Designing a minibinder against a cyanobacterial CapF domain protein

A tyrosine on a β-strand of the target offers a binder both a backbone to pair with and an aromatic ring to lean on. The target is a capsular polysaccharide assembling protein CapF C-terminal domain-containing protein from Cyanobacteriota, and the binder is a miniprotein of 73 residues. All structures and binding outcomes here are computed predictions, and none comes from an assay.

Target sequence: MKRFLSQAMNVDHRGCFWTALDQPWAEVNYVETLANKVRGNHYHQYTYELFFIISGEIEISIESLQSGERTTFLATKGEQILIEPYELHTFRTKTNAQWIAMLSQKIDPHNPDFHRLSSAAPAHQEGDIDVGLPSLVPTQPLSLLDN

Starting binder: GIKFESRLRPTPDGGKRLKVKIDSSGVKNLDEYRNDPAIREFRRLLLEVIDADSPDAFSRFVDELADFLRRQQ

Here is the predicted structure of the unmutated complex.
Amino acid sequence: MKRFLSQAMNVDHRGCFWTALDQPWAEVNYVETLANKVRGNHYHQYTYELFFIISGEIEISIESLQSGERTTFLATKGEQILIEPYELHTFRTKTNAQWIAMLSQKIDPHNPDFHRLSSAAPAHQEGDIDVGLPSLVPTQPLSLLDN
Amino acid sequence: GIKFESRLRPTPDGGKRLKVKIDSSGVKNLDEYRNDPAIREFRRLLLEVIDADSPDAFSRFVDELADFLRRQQ
């Protein structure tokens, strides 16, 4: 997980912010939700997800399934959070909240890249080969994924 | 080139969800993506939404973004 503060992350503040936004995101969602809602509680195997917090107070919990690292923090307006593959993430709204979520891959309704740690967790279909990025198929941000 | 699909829907809890799908498979590299006129305008509108200072300004920019995306389809 990578966390950016809008003004602290930009030497040329448009350049740093523009670099993340300039990736070829495949899906962009604007979301409005009420206070005291829980969203997420899932991870992706291939998809990167970039969040921009527009308004409200959101408790964000993230667990890396690869390292076991756990982080919980309160996010507010101007926060940018990059969720990487195999990062379990849960948003708990403390107020009414608004955010933008960008996905490196479109959600395929026939085979969505959304996974939970339920008792019936699926067998690992792609193998957990390593922390490498998915294929350079055009549906993903090339430079963001090529770390 | 680059293709957009967008959908603005109310949510059951009284909010809004704007979903935008972007197909960039027609571009060769990141520079071609970044210089596409529709991508540049989409990025400009997103920055206005992110930087909005009030609820009314925010709602207006979401509606402007939705209208722009509809014109790209």
């Amino acid at each position: 997980m990578k966390r950016f503060l809008s003004q602290a992350m930009n030497v040329d503040h448009r350049g740093c912010f523009w670099t993340a936004l300039d990736q070829p995101w495949a899906e962009v969602n604007y979301v409005e939700t009420l206070a005291n809602k829980v969203r997420g509680n899932h991870y992706h195997q291939y998809t990167y997800e970039l969040f921009f917090i527009i308004s409200g107070e959101i408790e964000i919990s993230i667990e890396s399934l690869q390292s076991g690292e756990r982080t919980t923090f309160l996010a507010t307006k101007g926060e940018q959070i990059l969720i990487e593959p195999y990062e379990l993430h849960t948003f708990r709204t403390k107020t009414n909240a608004q955010w933008i979520a960008m996905l490196s891959q479109k959600i395929d309704p026939h085979n969505p890249d959304f996974h939970r740690l339920s008792s019936a967790a699926p067998a690992h279909q792609e193998g957990d080969i390593d922390v490498g990025l998915p294929s350079l198929v055009p549906t993903q941000p090339l430079s963001l994924l090529d770390n | 080139g680059i293709k957009f699909e967008s959908r603005l829907r109310p949510t059951p809890d009284g909010g809004k969800r704007l979903k935008v799908k972007i197909d960039s498979s027609g571009v060769k590299n990141l520079d071609e993506y970044r210089n596409d006129p529709a991508i540049r305008e989409f990025r400009r509108l997103l920055l206005e939404v992110i930087d909005a200072d009030s609820p009314d300004a925010f709602s207006r920019f979401v509606d402007e973004l939705a209208d722009f995306l509809r014109r790209q389809q």

That tyrosine is Tyr30. At the start, the binder's second strand pairs with target Ala26, Val28, Tyr30 and Glu32. Its first helix meets target Asp22 to Pro24, while its second and third helices cover a hydrophobic surface that includes target Leu21, Phe52, Ile54 and Ile100. Each mutant is made from and compared with the template, meaning the best design so far.

1. What does Lys16→Arg do in the binder's second strand? Computed binding stays about level. Arginine keeps the backbone pairing and packing with target Glu32 and adds a salt bridge and further hydrogen bonding to it. Both side chains are long and positive, so they probably suit this acidic neighbour about equally. The template keeps lysine.

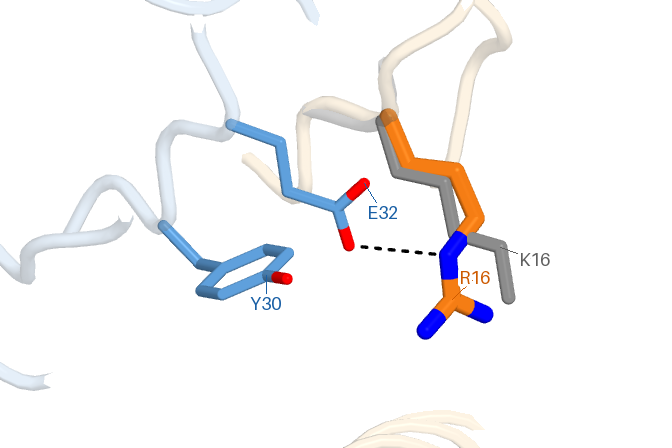
Binder Lys16→Arg beside target Tyr30 and Glu32, with the old binder laid onto the new pose, the old side chain gray, the new one orange and target residues blue. Only one of the repeated predictions is pictured each time, with dashes for its possible hydrogen bonds; the text follows the consensus of the predictions, so the two can differ.

2. How does Lys21→Val/Phe42→Leu fare, in the second strand and second helix? The predicted effect is positive. Binder Lys21 lies against target Glu27, whereas valine meets target Lys106. Binder Phe42 rests on target Val28, whereas leucine only grazes target Tyr30. The binder shifts, bringing its Leu46 against target Phe17 and Tyr30. Valine's preference for strands may help, as may a smaller side chain on the helix, but their effects cannot be separated. Both edits enter the template.

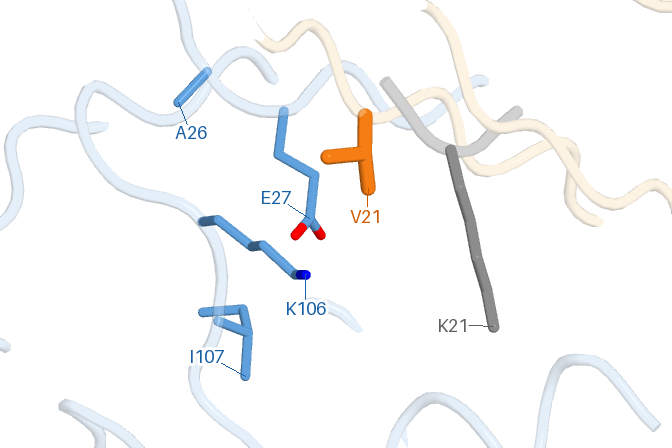
Binder Lys21→Val near target Ala26, Glu27 and Lys106.

3. What follows from Arg17→Gln, which takes a charge off the second strand? The predicted effect is neutral. Like arginine, glutamine hydrogen bonds to target Asn29 and touches target Val31, and it also rests against that asparagine. An uncharged amide appears sufficient for these uncharged partners. The template is unchanged.

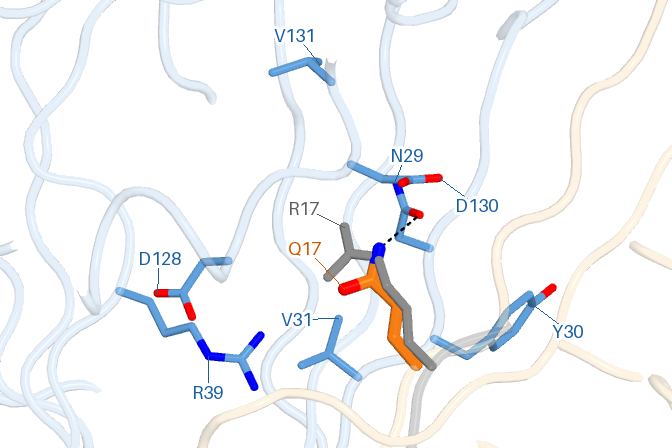
Binder Arg17→Gln with target Asn29, Val31 and Asp128.

4. Where does Ile22→Phe/Asp51→Ser take the design? Computed binding hardly moves. On the binder's strand, phenylalanine preserves the backbone pairing with target Ala26 and reaches target Val28. On its second helix, serine gives up the aspartate's salt bridge to target Arg14. A gain may offset a loss, or neither may matter much. Neither edit is kept.

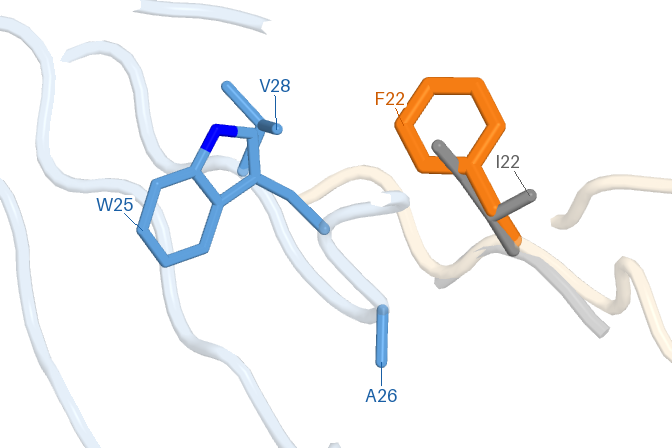
Binder Ile22→Phe beside target Trp25, Ala26 and Val28.

5. What about Lys19→His/Ser59→Asn, in the second strand and third helix? This mutant is predicted to diminish binding. Binder Lys19 touches target Glu27 and Leu142, while histidine hydrogen bonds to that glutamate and touches target Asn29 and Pro134. Asparagine fails to keep the serine's hydrogen bond to target Glu32, which also loses its salt bridge with binder Lys16. A looser hold around this acid may outweigh the new contacts, though either edit could be responsible. The template stands.

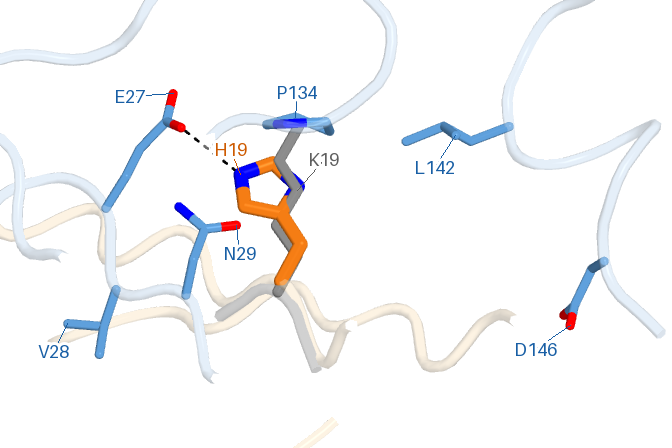
Binder Lys19→His among target Glu27, Asn29, Pro134 and Leu142.

6. What happens when Phe61→Arg puts a charge on the third helix? Computed binding goes up. The phenylalanine leans on target Tyr30, yet the arginine has no lasting partner on the target, so the contacts do not explain the gain. Extra positive charge might suit a site with several acidic residues. The template now carries Arg61.

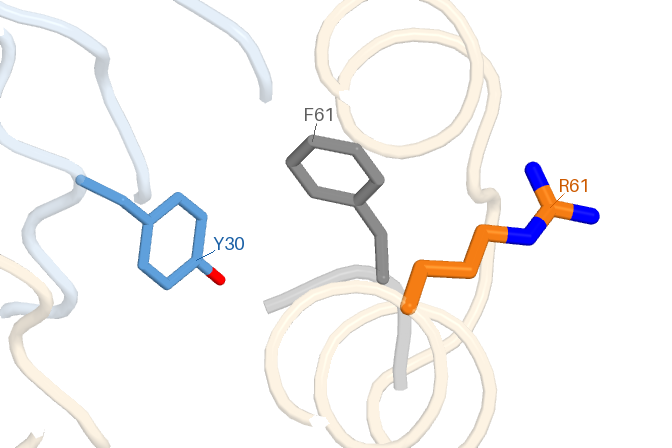
Binder Phe61→Arg and target Tyr30.

7. How does the second helix take Arg43→Met/Asp51→Ala? The predicted effect is strongly negative. Binder Arg43 lies against target Leu21 and forms a salt bridge with target Asp22. Methionine cannot pair charges, and it settles against target Phe17, Trp18 and Met102 as the binder moves. Binder position 51 makes no consistent contact in either form. The lost bridge is a plausible cause, although this mutant does not isolate it. Both edits are dropped.

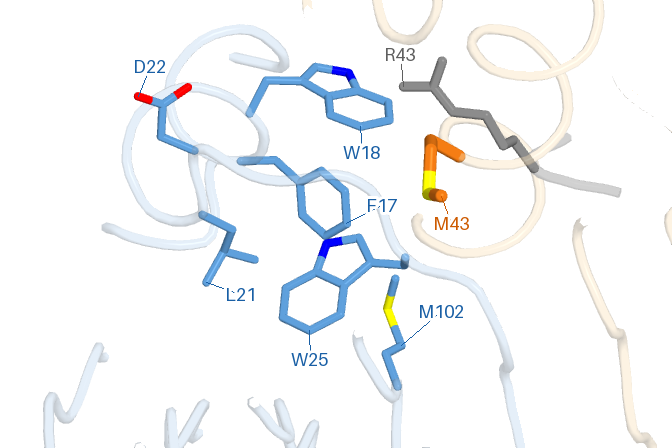
Binder Arg43→Met with target Phe17, Trp18, Leu21, Asp22 and Met102.

8. What comes of Tyr33→Leu in the first helix? Computed binding goes down sharply. The binder's tyrosine rests on Gln23 and Pro24 in a target loop, and with leucine the binder can no longer be placed reliably. Aromatic rings stack well against proline, and a shorter, branched side chain probably cannot supply the same flat surface. The template retains tyrosine.

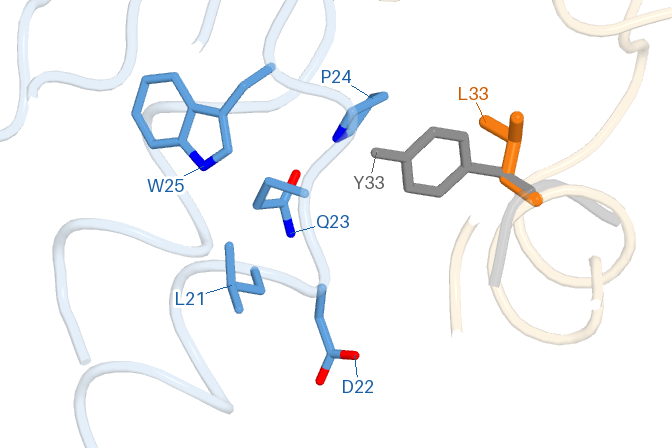
Binder Tyr33→Leu near target Gln23 and Pro24, with the mutant laid onto the template's pose.

9. And Gly15→Tyr, early in the second strand? It is predicted to diminish binding greatly. Glycine only brushes target Glu32, whereas tyrosine reaches target Val31 and Arg39. The binder repositions, separating its Val49 from target Tyr30 and its Ile50 from target Ile54. Making room for the ring seems to cost packing elsewhere, and glycine stays.

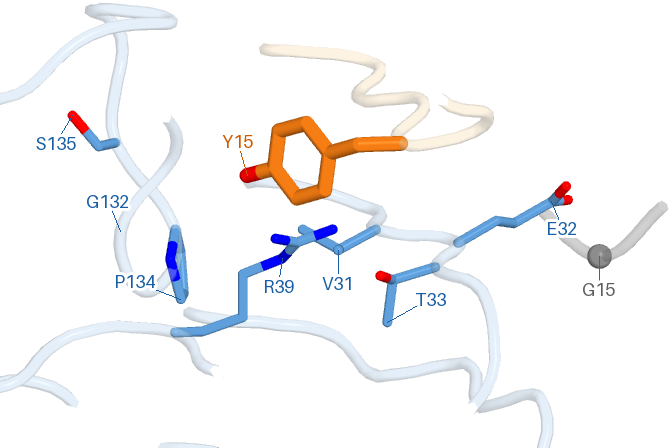
Binder Gly15→Tyr near target Val31, Glu32 and Arg39, with the old binder laid onto the new pose.

10. What does Ile22→Val, one carbon shorter, do to the design? The predicted effect is large and negative. Backbone pairing with target Ala26 survives, and valine adds packing against that residue, while binder Tyr33 loses its packing with target Gln23. These modest changes do not account for so large a drop. Since phenylalanine is tolerated here in mutant 4, the position may need a minimum of bulk. The template keeps isoleucine.

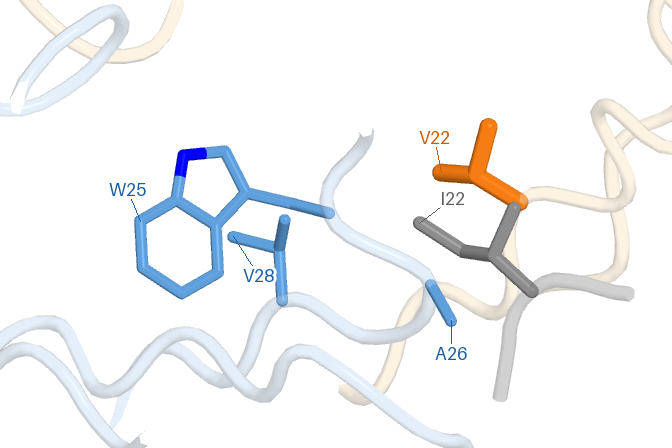
Binder Ile22→Val beside target Trp25, Ala26 and Val28.

11. How does Val21→Pro play out next door? Computed binding goes down steeply. Proline touches target Lys106 just as valine does, but the binder shifts, and its Val49, Ile50 and Phe58 part from target Tyr30, Ile54 and Gln98, respectively. Proline restricts the backbone and lacks an amide hydrogen, so it probably distorts the strand that aligns the binder. Valine remains.

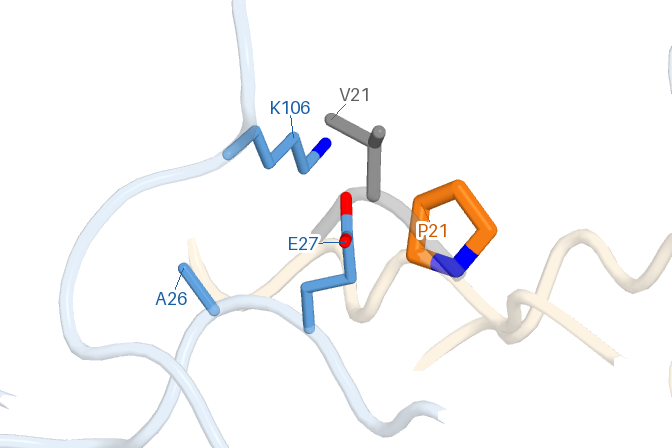
Binder Val21→Pro with target Ala26, Glu27 and Lys106.

12. What is the result of Phe58→Ala in the third helix? The edit is predicted to boost binding. Phenylalanine presses against target Ile54 and Gln98, which alanine scarcely reaches, and binder Ile50 also leaves target Ile54. Elsewhere, salt bridges form from binder Arg7 to target Asp130 and from binder Arg17 to target Asp128. Removing the ring may let the binder seat more comfortably overall. Ala58 joins the template.

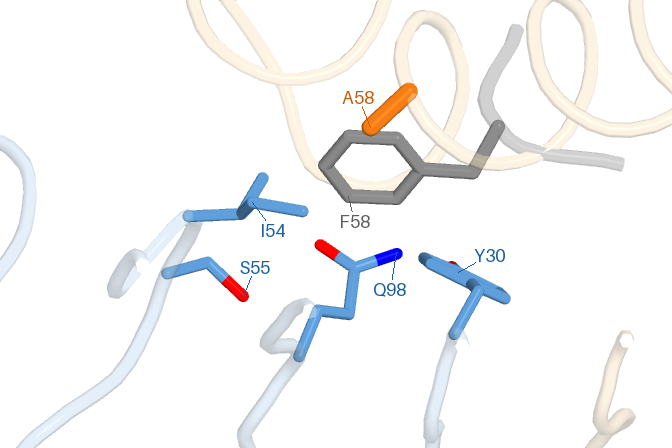
Binder Phe58→Ala near target Tyr30, Ile54 and Gln98.

13. What of Leu18→Ser/Leu30→Ile, in the second strand and first helix? The predicted effect is heavily negative. Binder Leu18 pairs its backbone with target Tyr30, while serine only skims that stretch. On the helix, isoleucine firms up a faint contact with target Pro24. Binder Lys16 loses its pairing with target Glu32, and binder Gly15 pairs with target Leu34, suggesting that the strand has slipped. Losing a hydrophobic strand residue could cause this, but neither edit is tested alone, and neither is kept.

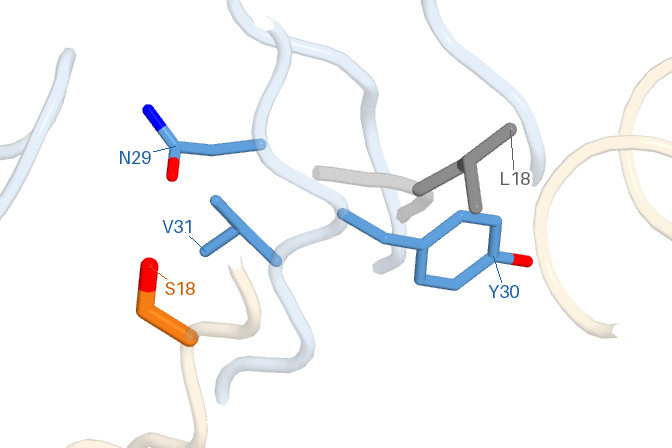
Binder Leu18→Ser by target Asn29, Tyr30 and Val31, with the old binder laid onto the new pose.

14. How does Arg17→Gln behave on the present template? Once again, computed binding is essentially unchanged. This time the arginine has a salt bridge with target Asp128 to lose, and glutamine makes only glancing contact with target Tyr30. The bridges from binder Arg7 and Arg9 to target Asp130 also disappear. These charge pairs apparently contribute little, which makes them a doubtful explanation for mutant 12. Arginine stays.

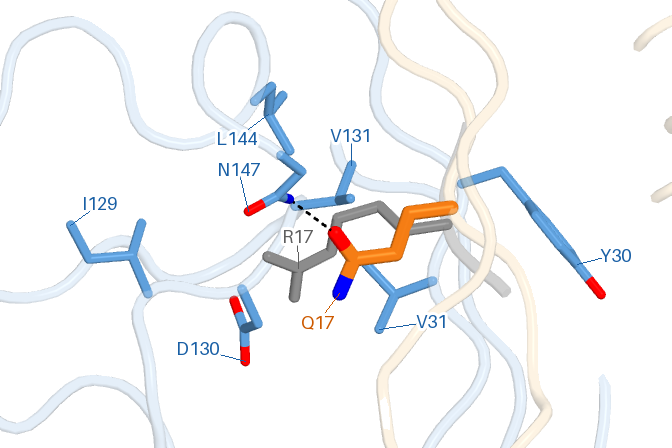
Binder Arg17→Gln with target Tyr30, Val31 and Asp130.

15. What happens with Lys16→Phe/Val20→Asp, both in the second strand? Together they are predicted to diminish binding severely. In the template, these positions pair their backbones with target Glu32 and Val28, but the mutant has no dependable placement. Phenylalanine removes a positive charge beside a glutamate, and aspartate, a poor strand former, brings a negative charge near hydrophobic surface. Either or both could be to blame, and the template stands.

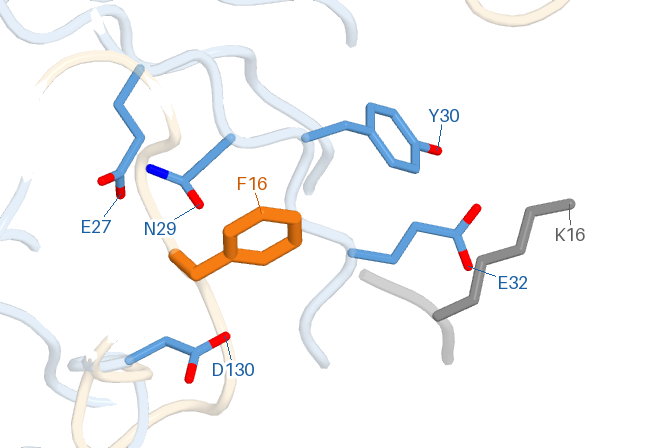
Binder Lys16→Phe near target Tyr30 and Glu32, with the mutant laid onto the template's pose.

16. Where does Val21→Leu/Ser24→Thr lead? The predicted effect is close to nil. Leucine keeps the valine's contact with target Lys106 and extends to target Glu27. In the binder's following loop, threonine brushes target Pro24 as lightly as serine does. Binder Arg7 loses its bridge to target Asp130, again at little apparent cost. These conservative edits seem to preserve the local fit, and neither is adopted.

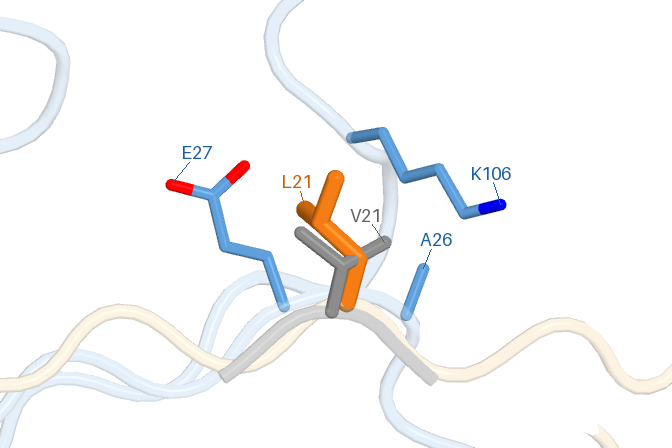
Binder Val21→Leu beside target Ala26, Glu27 and Lys106.

The best design overall is mutant 12, which carries Lys21→Val/Phe42→Leu/Phe58→Ala/Phe61→Arg. Its predicted binding is far better than that of the start, and its interface is modelled with confidence.

Final binder: GIKFESRLRPTPDGGKRLKVVIDSSGVKNLDEYRNDPAIRELRRLLLEVIDADSPDAASRRVDELADFLRRQQ

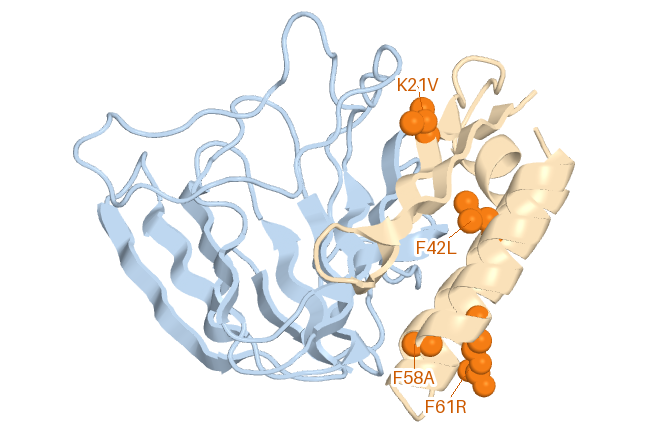
The whole final complex, with the target pale blue, the binder pale orange and side chains that differ from the start as orange spheres.

What, then, does this target want from a binder? The predictions favor a regular strand in which binder positions 16, 18, 20 and 22 pair with target Glu32, Tyr30, Val28 and Ala26. Along that binder strand, they favor glycine at 15, lysine or arginine at 16, hydrophobic residues at 18 and 20, valine or leucine at 21, and at least isoleucine's bulk at 22. Several of these preferences rest on paired edits and remain tentative.

Among the helices, the favored design sets binder Tyr33 against target Gln23 and Pro24, pairs binder Arg43 with target Asp22, and links binder Ser59 to target Glu32. Aliphatic side chains at binder positions 46, 47, 49, 50 and 62 cover target Leu21, Tyr30, Phe52 and Ile100. Alanine at binder position 58 and arginine at 61 are each preferred to phenylalanine, even though they touch the target less, and salt bridges to target Asp128 and Asp130 appear optional. The predictions weigh against a bulky ring at binder position 15, proline at 21, valine at 22 and leucine at 33, and against mutants that put polar residues at 18 or 20 or remove the charge at 43.